# Editing a minibinder against an S4 domain protein

The target was an RNA-binding S4 domain-containing protein from Flavobacteriales. The site lay mostly along helices in the latter part of its chain, with contributions from strand and loop residues. The binder was an 87-residue minibinder that faced it with three helices.

Target sequence: MRVDKYLWCIRVFKTRSISAAACKSGKVQVGGEQVKASFEVRAGQEISIRKGPIHFKWQVLSIPKNRVGPKLVEEYAVDRTDPMELEKLKLLQAAQTETRRNKLGRPTKKDRRDLDKFFD

Starting binder sequence: QSEEERRKLRRRIRLIRRYLENAIKTGENDADFFFFIAEQLEILVRKMGSKELTEKFKEAYRRARRDPSKAPEIFMEALEAFEKGLQ

Every structure and binding effect described here, however believable, came from computation and not from measurement. Each trial edited the best design so far, called the reference, and was compared with it. The starting binder was the first reference.

## Trial 1: Arg12 to Glu, Phe33 to Tyr

Changing binder Arg12 to Glu and Phe33 to Tyr was predicted to weaken binding greatly, and no reliable complex emerged. Arg12, in helix 1, had rested against target Leu91 and formed a salt bridge with target Glu98. Phe33, in helix 2, had only grazed target Pro53. Reversing the charge opposite Glu98 could have turned attraction into repulsion, though the edits were not tested separately. Both were discarded.

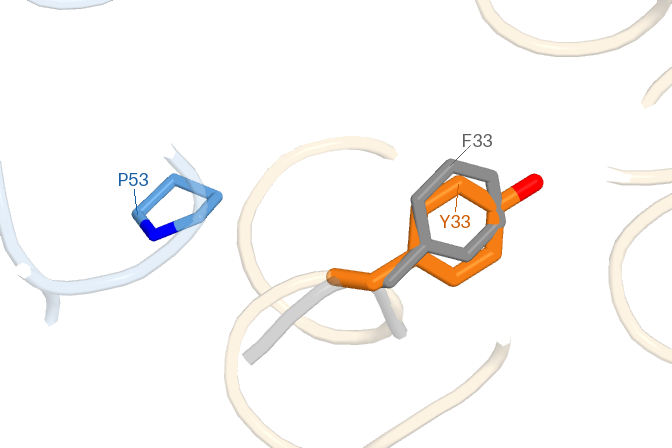
Binder Phe33 to Tyr near target Pro53, with the old side chain in gray, the new one in orange and the target in blue. These views use one predicted model apiece and draw its polar contacts as dashes; the text follows the consensus of the predictions, so the two can differ.

## Trial 2: Tyr19 to Ile, Glu42 to Arg

Together, binder Tyr19 to Ile and Glu42 to Arg were predicted to strengthen binding. In helix 1, Ile19 kept the tyrosine's packing against target Met84 and Lys88 without its hydrogen bonds to their backbone. In helix 2, Arg42 still lay against target Leu115, Phe118 and Phe119, but the salt bridge to target Arg101 was gone.

Elsewhere, binder Glu39 also lost its bridge to Arg101, while binder Glu28 gained one to target Lys88, close to the similarly charged target Glu85. The lost polar bonds were apparently dispensable, but neither edit could take sole credit. This design became the reference.

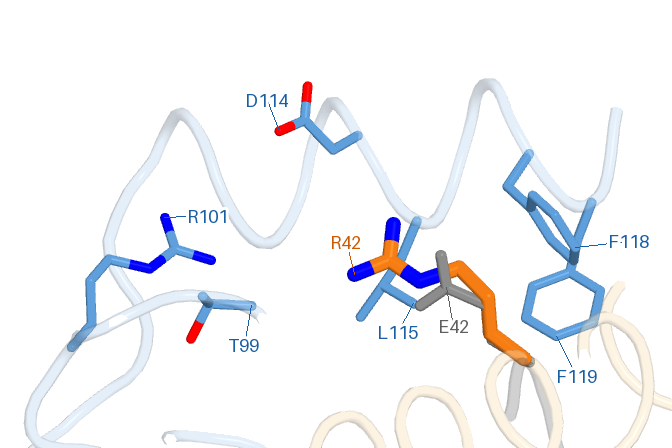
Binder Glu42 to Arg, with target Arg101, Leu115, Phe118 and Phe119.

## Trial 3: Glu28 to Gly, Arg65 to His

The pair of binder edits Glu28 to Gly and Arg65 to His was computed to be unfavorable. Glu28, in a loop, had paired with target Lys88, and Arg65, in helix 3, with target Asp116. Neither replacement held a lasting contact. Glycine has no side chain, and histidine is shorter than arginine and mostly neutral, so the lost salt bridges probably outweighed any relief of repulsion from target Glu85. The reference stood.

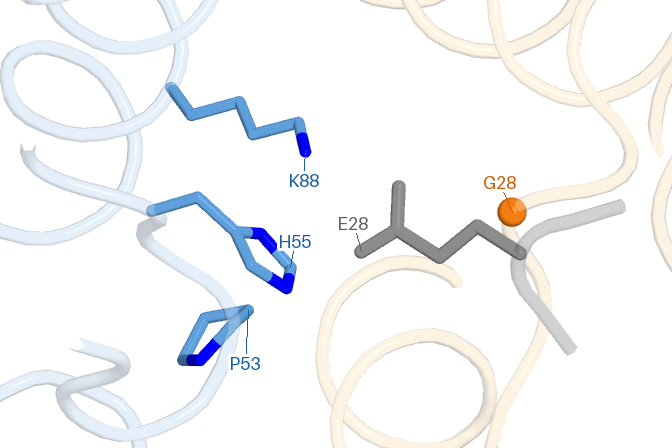
Binder Glu28 to Gly, with target Pro53, His55 and Lys88.

## Trial 4: Arg18 to Gln, Phe36 to Tyr, Ala38 to Pro

Binder Arg18 to Gln, Phe36 to Tyr and Ala38 to Pro were predicted to impair binding severely. Gln18 still met target Met84. Phe36 had nestled among target Pro53, Lys88, Leu91 and Leu92, whereas Tyr36 kept Pro53 and Leu92 and reached Gly52 instead of the others. Pro38 added target Phe119 to the alanine's contact with Leu115.

Proline lacks the backbone hydrogen a helix needs, so it may have distorted helix 2, and the tyrosine hydroxyl may have suited its largely nonpolar surroundings poorly. None of the edits was kept.

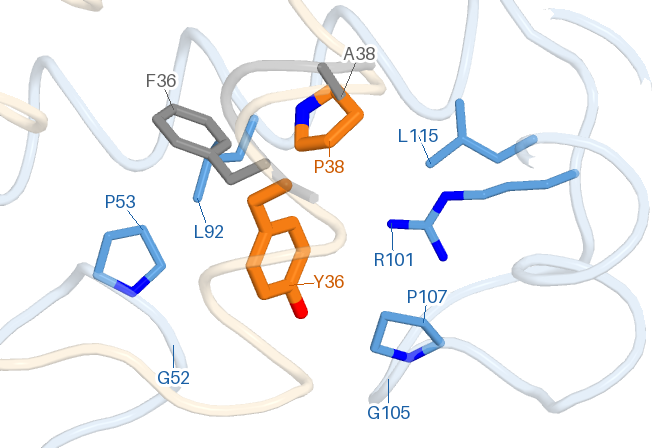
Binder Phe36 to Tyr and Ala38 to Pro, with target Gly52, Pro53, Leu92 and Leu115.

## Trial 5: Gln40 to Ile

Replacing binder Gln40 with Ile left predicted binding about the same. Both side chains lay against target Leu91 from helix 2, so the more hydrophobic one apparently found nothing extra to grip. Gln40 stayed.

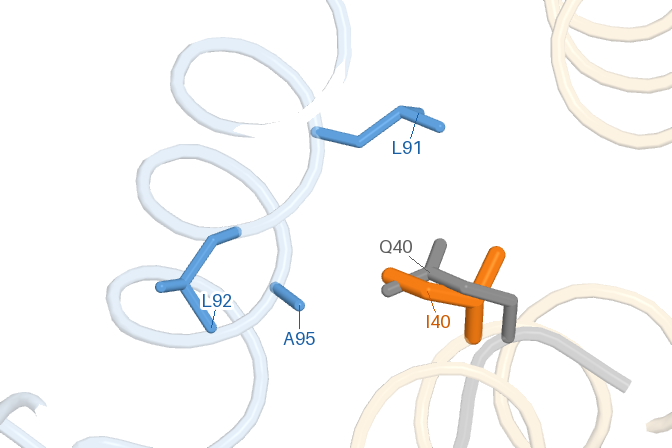
Binder Gln40 to Ile, with target Leu91, Leu92 and Ala95.

## Trial 6: Leu15 to Phe

Binder Leu15 to Phe was predicted to weaken binding. From helix 1, the leucine had touched both target Glu87 and Leu91, but the phenylalanine kept only Leu91. A new contact between binder Ile43 and target Thr99 did not compensate. The rigid ring probably fitted this spot less well than the smaller aliphatic chain, and Leu15 was retained.

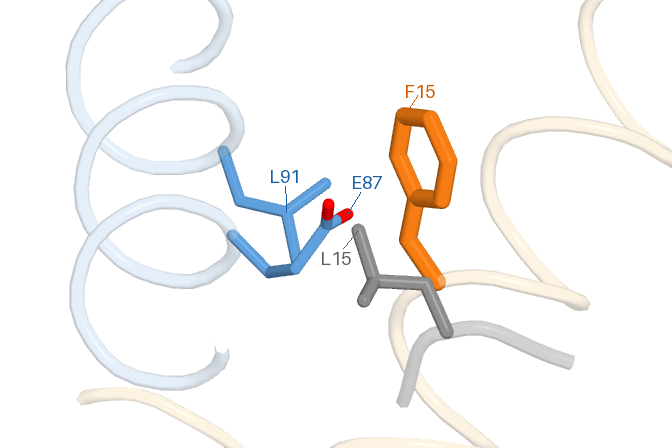
Binder Leu15 to Phe beside target Glu87 and Leu91.

## Trial 7: Ile19 to Met, Asp32 to Asn, Phe57 to Tyr

Combining binder Ile19 to Met, Asp32 to Asn and Phe57 to Tyr was computed to be highly unfavorable, with no trustworthy placement of the binder. Ile19 had covered target Met84 and Lys88, and Phe57, in helix 3, had brushed target Phe119. Asp32, in helix 2, had touched target Gly52 and formed a salt bridge with target Arg50. Neutralizing that charge was one plausible cause, but the blame could not be assigned. All were dropped.

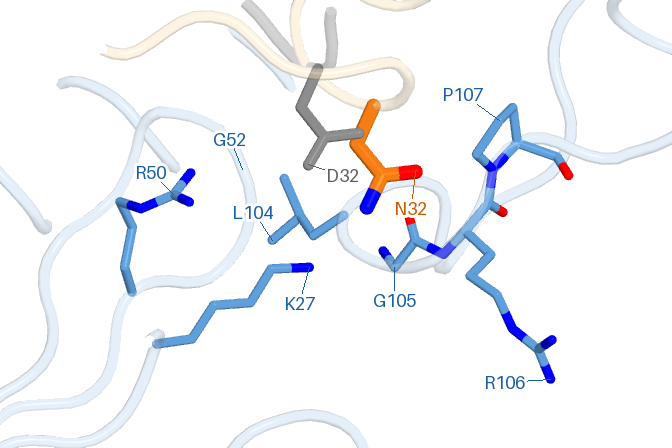
Binder Asp32 to Asn, with target Lys27, Arg50, Gly52 and Pro107.

## Trial 8: Leu15 to Asn, Ile19 to Leu, Ala38 to Gly

A large loss of binding was predicted for binder Leu15 to Asn, Ile19 to Leu and Ala38 to Gly. Asn15 kept target Leu91 but lost Glu87, and Leu19 preserved the contacts with target Met84 and Lys88. Gly38 only skimmed target Leu115, which the alanine had pressed against, and Phe119. A polar amide beside Leu91 and a flexible glycine within helix 2 could each have been costly, despite a new salt bridge from binder Asp32 to target Arg112. The reference was unchanged.

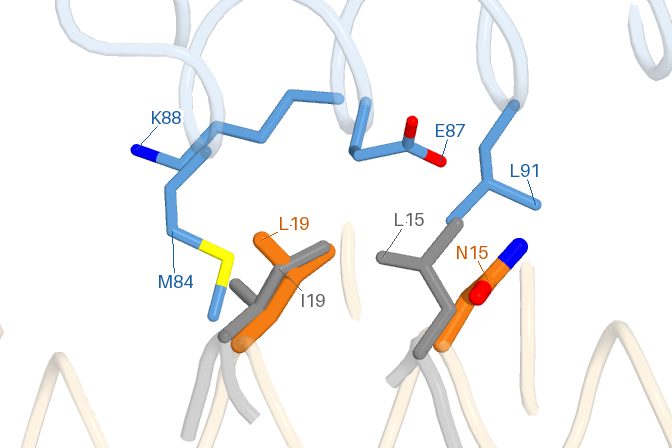
Binder Ile19 to Leu and Leu15 to Asn, with target Met84, Glu87, Lys88 and Leu91.

## Trial 9: Ile19 to Arg, Asp32 to Asn, Phe36 to Asn

Binder Ile19 to Arg, Asp32 to Asn and Phe36 to Asn were predicted to weaken binding sharply, and the complex could not be modelled with confidence. The edits put a positive charge where Ile19 had met target Lys88, removed the charge that had paired with target Arg50, and took away the ring that had lain against target Pro53, Leu91 and Leu92. Any of these might have mattered, and none was carried forward.

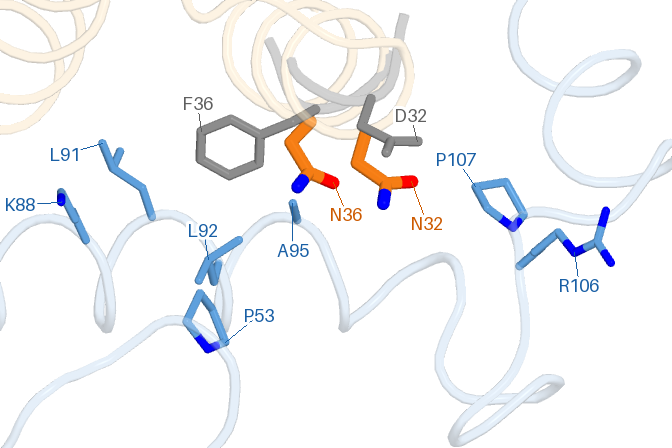
Binder Phe36 to Asn and Asp32 to Asn, with target Pro53, Lys88, Leu91 and Leu92.

## Trial 10: Ile16 to Trp, Phe57 to Val

Changing binder Ile16 to Trp and Phe57 to Val was predicted to impair binding greatly. Yet both positions went from marginal to firmer contact, Trp16 with target Leu91 and Val57 with target Phe119, so the contacts did not explain the result. Such large changes in size may have disturbed the packing between the binder's own helices. Both edits were rejected.

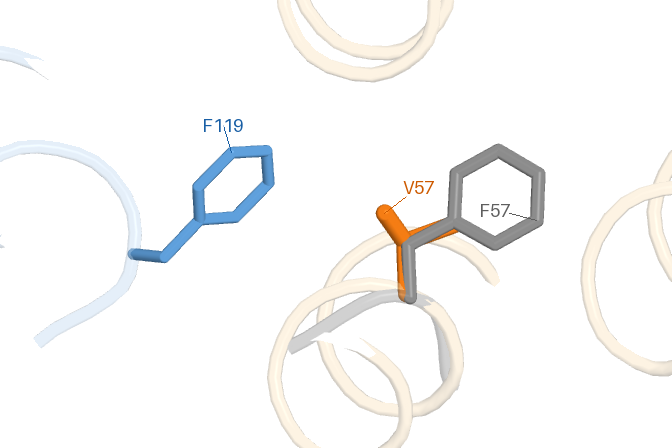
Binder Phe57 to Val beside target Phe119.

## Trial 11: Arg42 to Phe

Binder Arg42 to Phe made no appreciable difference to predicted binding. The ring kept target Leu115 and Phe118 but lost Phe119, while binder Lys58 picked up Phe118. Arginine's long carbon stem seemed to serve this hydrophobic patch about as well as an aromatic ring. Arg42 remained.

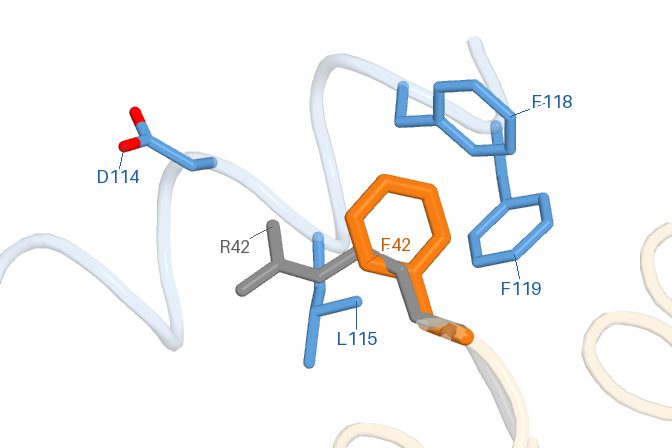
Binder Arg42 to Phe, with target Leu115, Phe118 and Phe119.

## Trial 12: Glu39 to Gln

With binder Glu39 changed to Gln, predicted binding was essentially unchanged. The glutamate, in helix 2, had scarcely reached target Leu115, and the glutamine settled against it. Binder Asp32 also gained a salt bridge to target Arg112. The negative charge at position 39 appeared unnecessary, but removing it was not enough to displace the reference.

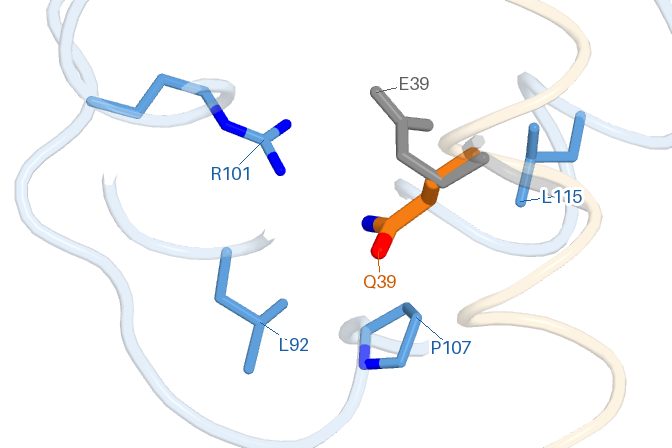
Binder Glu39 to Gln, with target Leu92, Arg101, Pro107 and Leu115.

## Trial 13: Glu39 to Leu

Binder Glu39 to Leu was predicted to improve binding. The leucine exchanged a glancing contact with target Leu115 for packing against target Ala95, although binder Arg42 lost target Phe119 and binder Tyr61 stopped resting against target Asp116. Since glutamine had made no difference, the benefit probably came from nonpolar character and not simply from the loss of charge. This design became the reference.

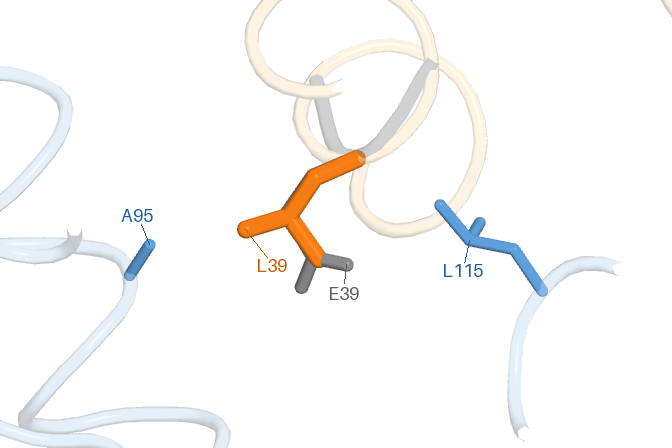
Binder Glu39 to Leu, with target Ala95 and Leu115.

## Trial 14: Phe35 to Ala

Trimming binder Phe35 to Ala was computed to be roughly neutral. In the starting design this helix 2 ring had lain against target Pro107, Arg112 and Leu115, but in the reference it only brushed Leu115. The alanine made no persistent contact, suggesting that the ring had been contributing little. The edit was not adopted in this trial.

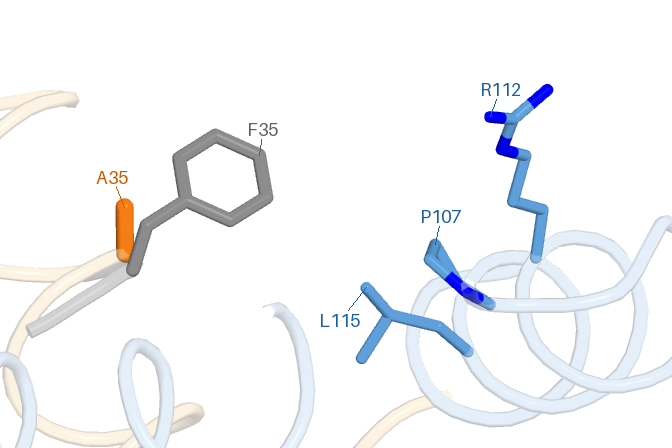
Binder Phe35 to Ala, with target Pro107, Arg112 and Leu115.

## Trial 15: Arg18 to Glu, Ile19 to Val, Phe33 to Ile

Binder Arg18 to Glu, Ile19 to Val and Phe33 to Ile were computed to be strongly unfavorable. Glu18 nearly lost hold of target Met84, Val19 traded Met84 for target Pro53 while keeping Lys88, and Ile33 met Pro53 where the phenylalanine had met Lys88. The salt bridges from binder Arg12 to target Glu98 and from binder Glu28 to target Lys88 also disappeared. The binder seemed to have shifted, and added contacts with target Leu115 and Phe119 did not make up for it. The edits were discarded.

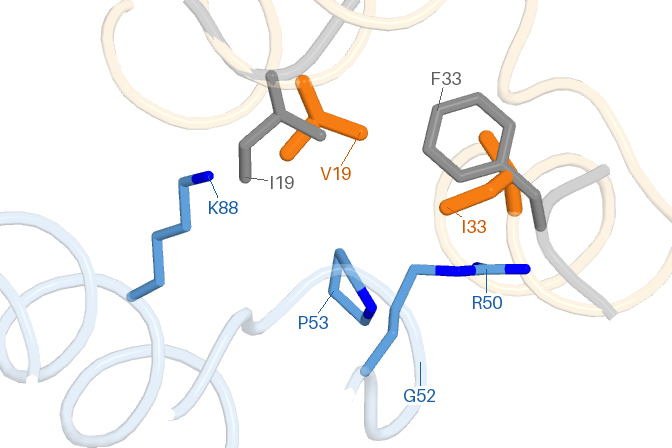
Binder Ile19 to Val and Phe33 to Ile, with the old binder laid onto the new pose near target Arg50, Gly52, Pro53 and Lys88.

## Trial 16: Phe33 to Met, Arg42 to Trp

Predicted binding held about level with binder Phe33 to Met and Arg42 to Trp. Met33 preserved the contact with target Lys88. Trp42 kept target Leu115 and Phe118 and extended to Leu104 and Phe119. The broader contact brought no net benefit, consistent with position 42 accepting various large side chains. The reference was kept.

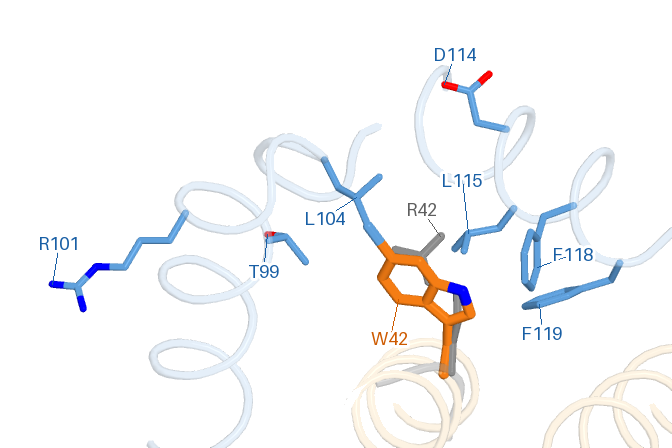
Binder Arg42 to Trp, with target Leu104, Leu115, Phe118 and Phe119.

## Trial 17: Asn22 to Arg, Phe35 to Ala, Ile43 to Leu

Binder Asn22 to Arg, Phe35 to Ala and Ile43 to Leu were predicted to strengthen binding. Asn22, in helix 1, had hardly reached target Met84. Arg22 lay against it and formed salt bridges with target Asp82 and Glu85, though it also approached the positive target Lys88. Ala35 lightly touched target Pro107 and Arg112, and Leu43, in helix 2, kept target Ala95 while losing Thr99.

Phe35 to Ala had been neutral alone, so the new salt bridges were an attractive explanation, but Arg22 was never tested by itself. All three edits entered the reference.

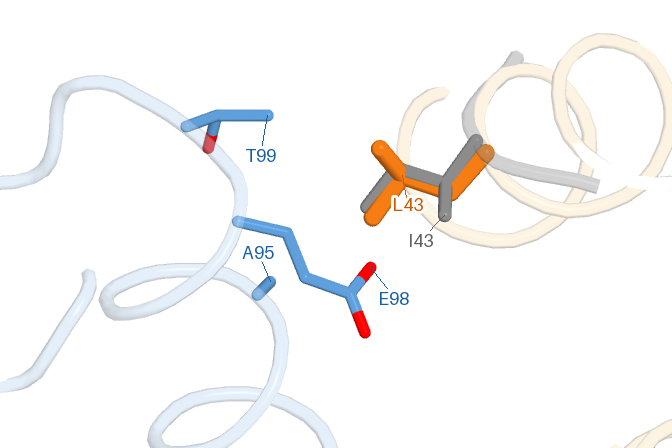
Binder Ile43 to Leu, with target Ala95, Glu98 and Thr99.

## Trial 18: Gln40 to Ile, Leu41 to Ile

Binder Gln40 to Ile with Leu41 to Ile was predicted to impair binding. Ile40 turned faint contacts with target Leu91, Leu92 and Ala95 into a firmer one with Leu91. Ile41 reached target Phe119, where the leucine had had no regular partner. However, binder Glu28 lost its salt bridge to target Lys88, and binder Asp32 switched from target Arg50 to Arg112.

Ile40 had been neutral in an earlier reference, which cast some suspicion on Ile41 or the combination. Isoleucine branches close to the backbone, and two in a row may have shifted helix 2. Neither was kept.

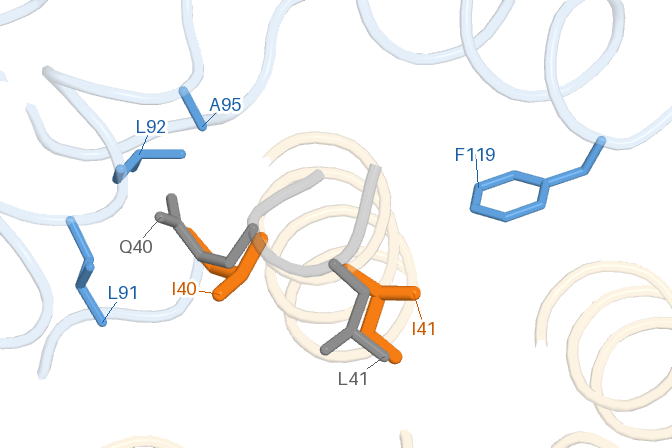
Binder Gln40 to Ile and Leu41 to Ile, with target Leu91, Leu92, Ala95 and Phe119.

## The final design

The best design was the reference from trial 17, carrying Tyr19 to Ile, Asn22 to Arg, Phe35 to Ala, Glu39 to Leu, Glu42 to Arg and Ile43 to Leu. It was predicted to bind far better than the starting design, and its interface was modelled with confidence.

Final binder sequence: QSEEERRKLRRRIRLIRRILERAIKTGENDADFFAFIALQLRLLVRKMGSKELTEKFKEAYRRARRDPSKAPEIFMEALEAFEKGLQ

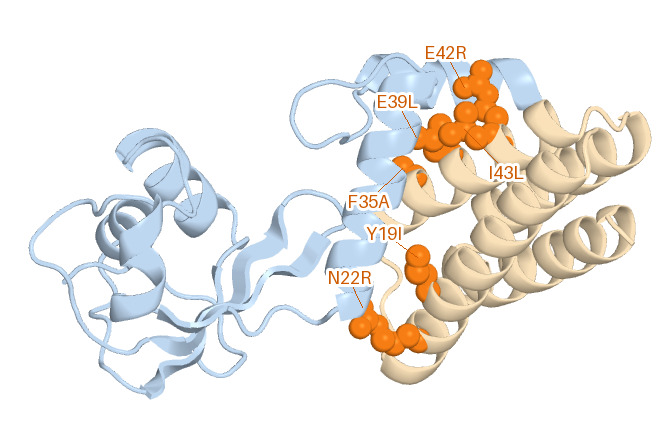
The whole final complex, with the target in pale blue, the binder in pale orange and the side chains that differ from the start as orange spheres.

## What this target wants from a binder

The predictions favored a nonpolar center: binder Leu15 against target Leu91, Ile19 against target Met84 and Lys88, Phe36 among target Pro53, Lys88, Leu91 and Leu92, and Leu43 against target Ala95. Leucine was preferred to polar residues at binder position 39, although its Ala95 contact was not evident in the final model. Near target Leu115 and Phe119, binder position 42 accepted Arg, Phe or Trp, and helix 3 contributed Phe57, Lys58 and Tyr61.

Around this center, the favored designs matched the target's charges. Binder Arg12 and Lys47 paired with target Glu98, Arg22 with target Asp82 and Glu85, and Arg65 with target Asp116. Binder Asp30 and Asp32 paired with target Arg50, and Glu28 with target Lys88.

The predictions argued against Phe at binder position 15. More tentatively, since these edits came in groups, they argued against removing or reversing the paired charges, making positions 15 or 36 more polar, putting Pro or Gly in helix 2, and greatly resizing positions 16 and 57. Extra contact alone was no guarantee of better predicted binding.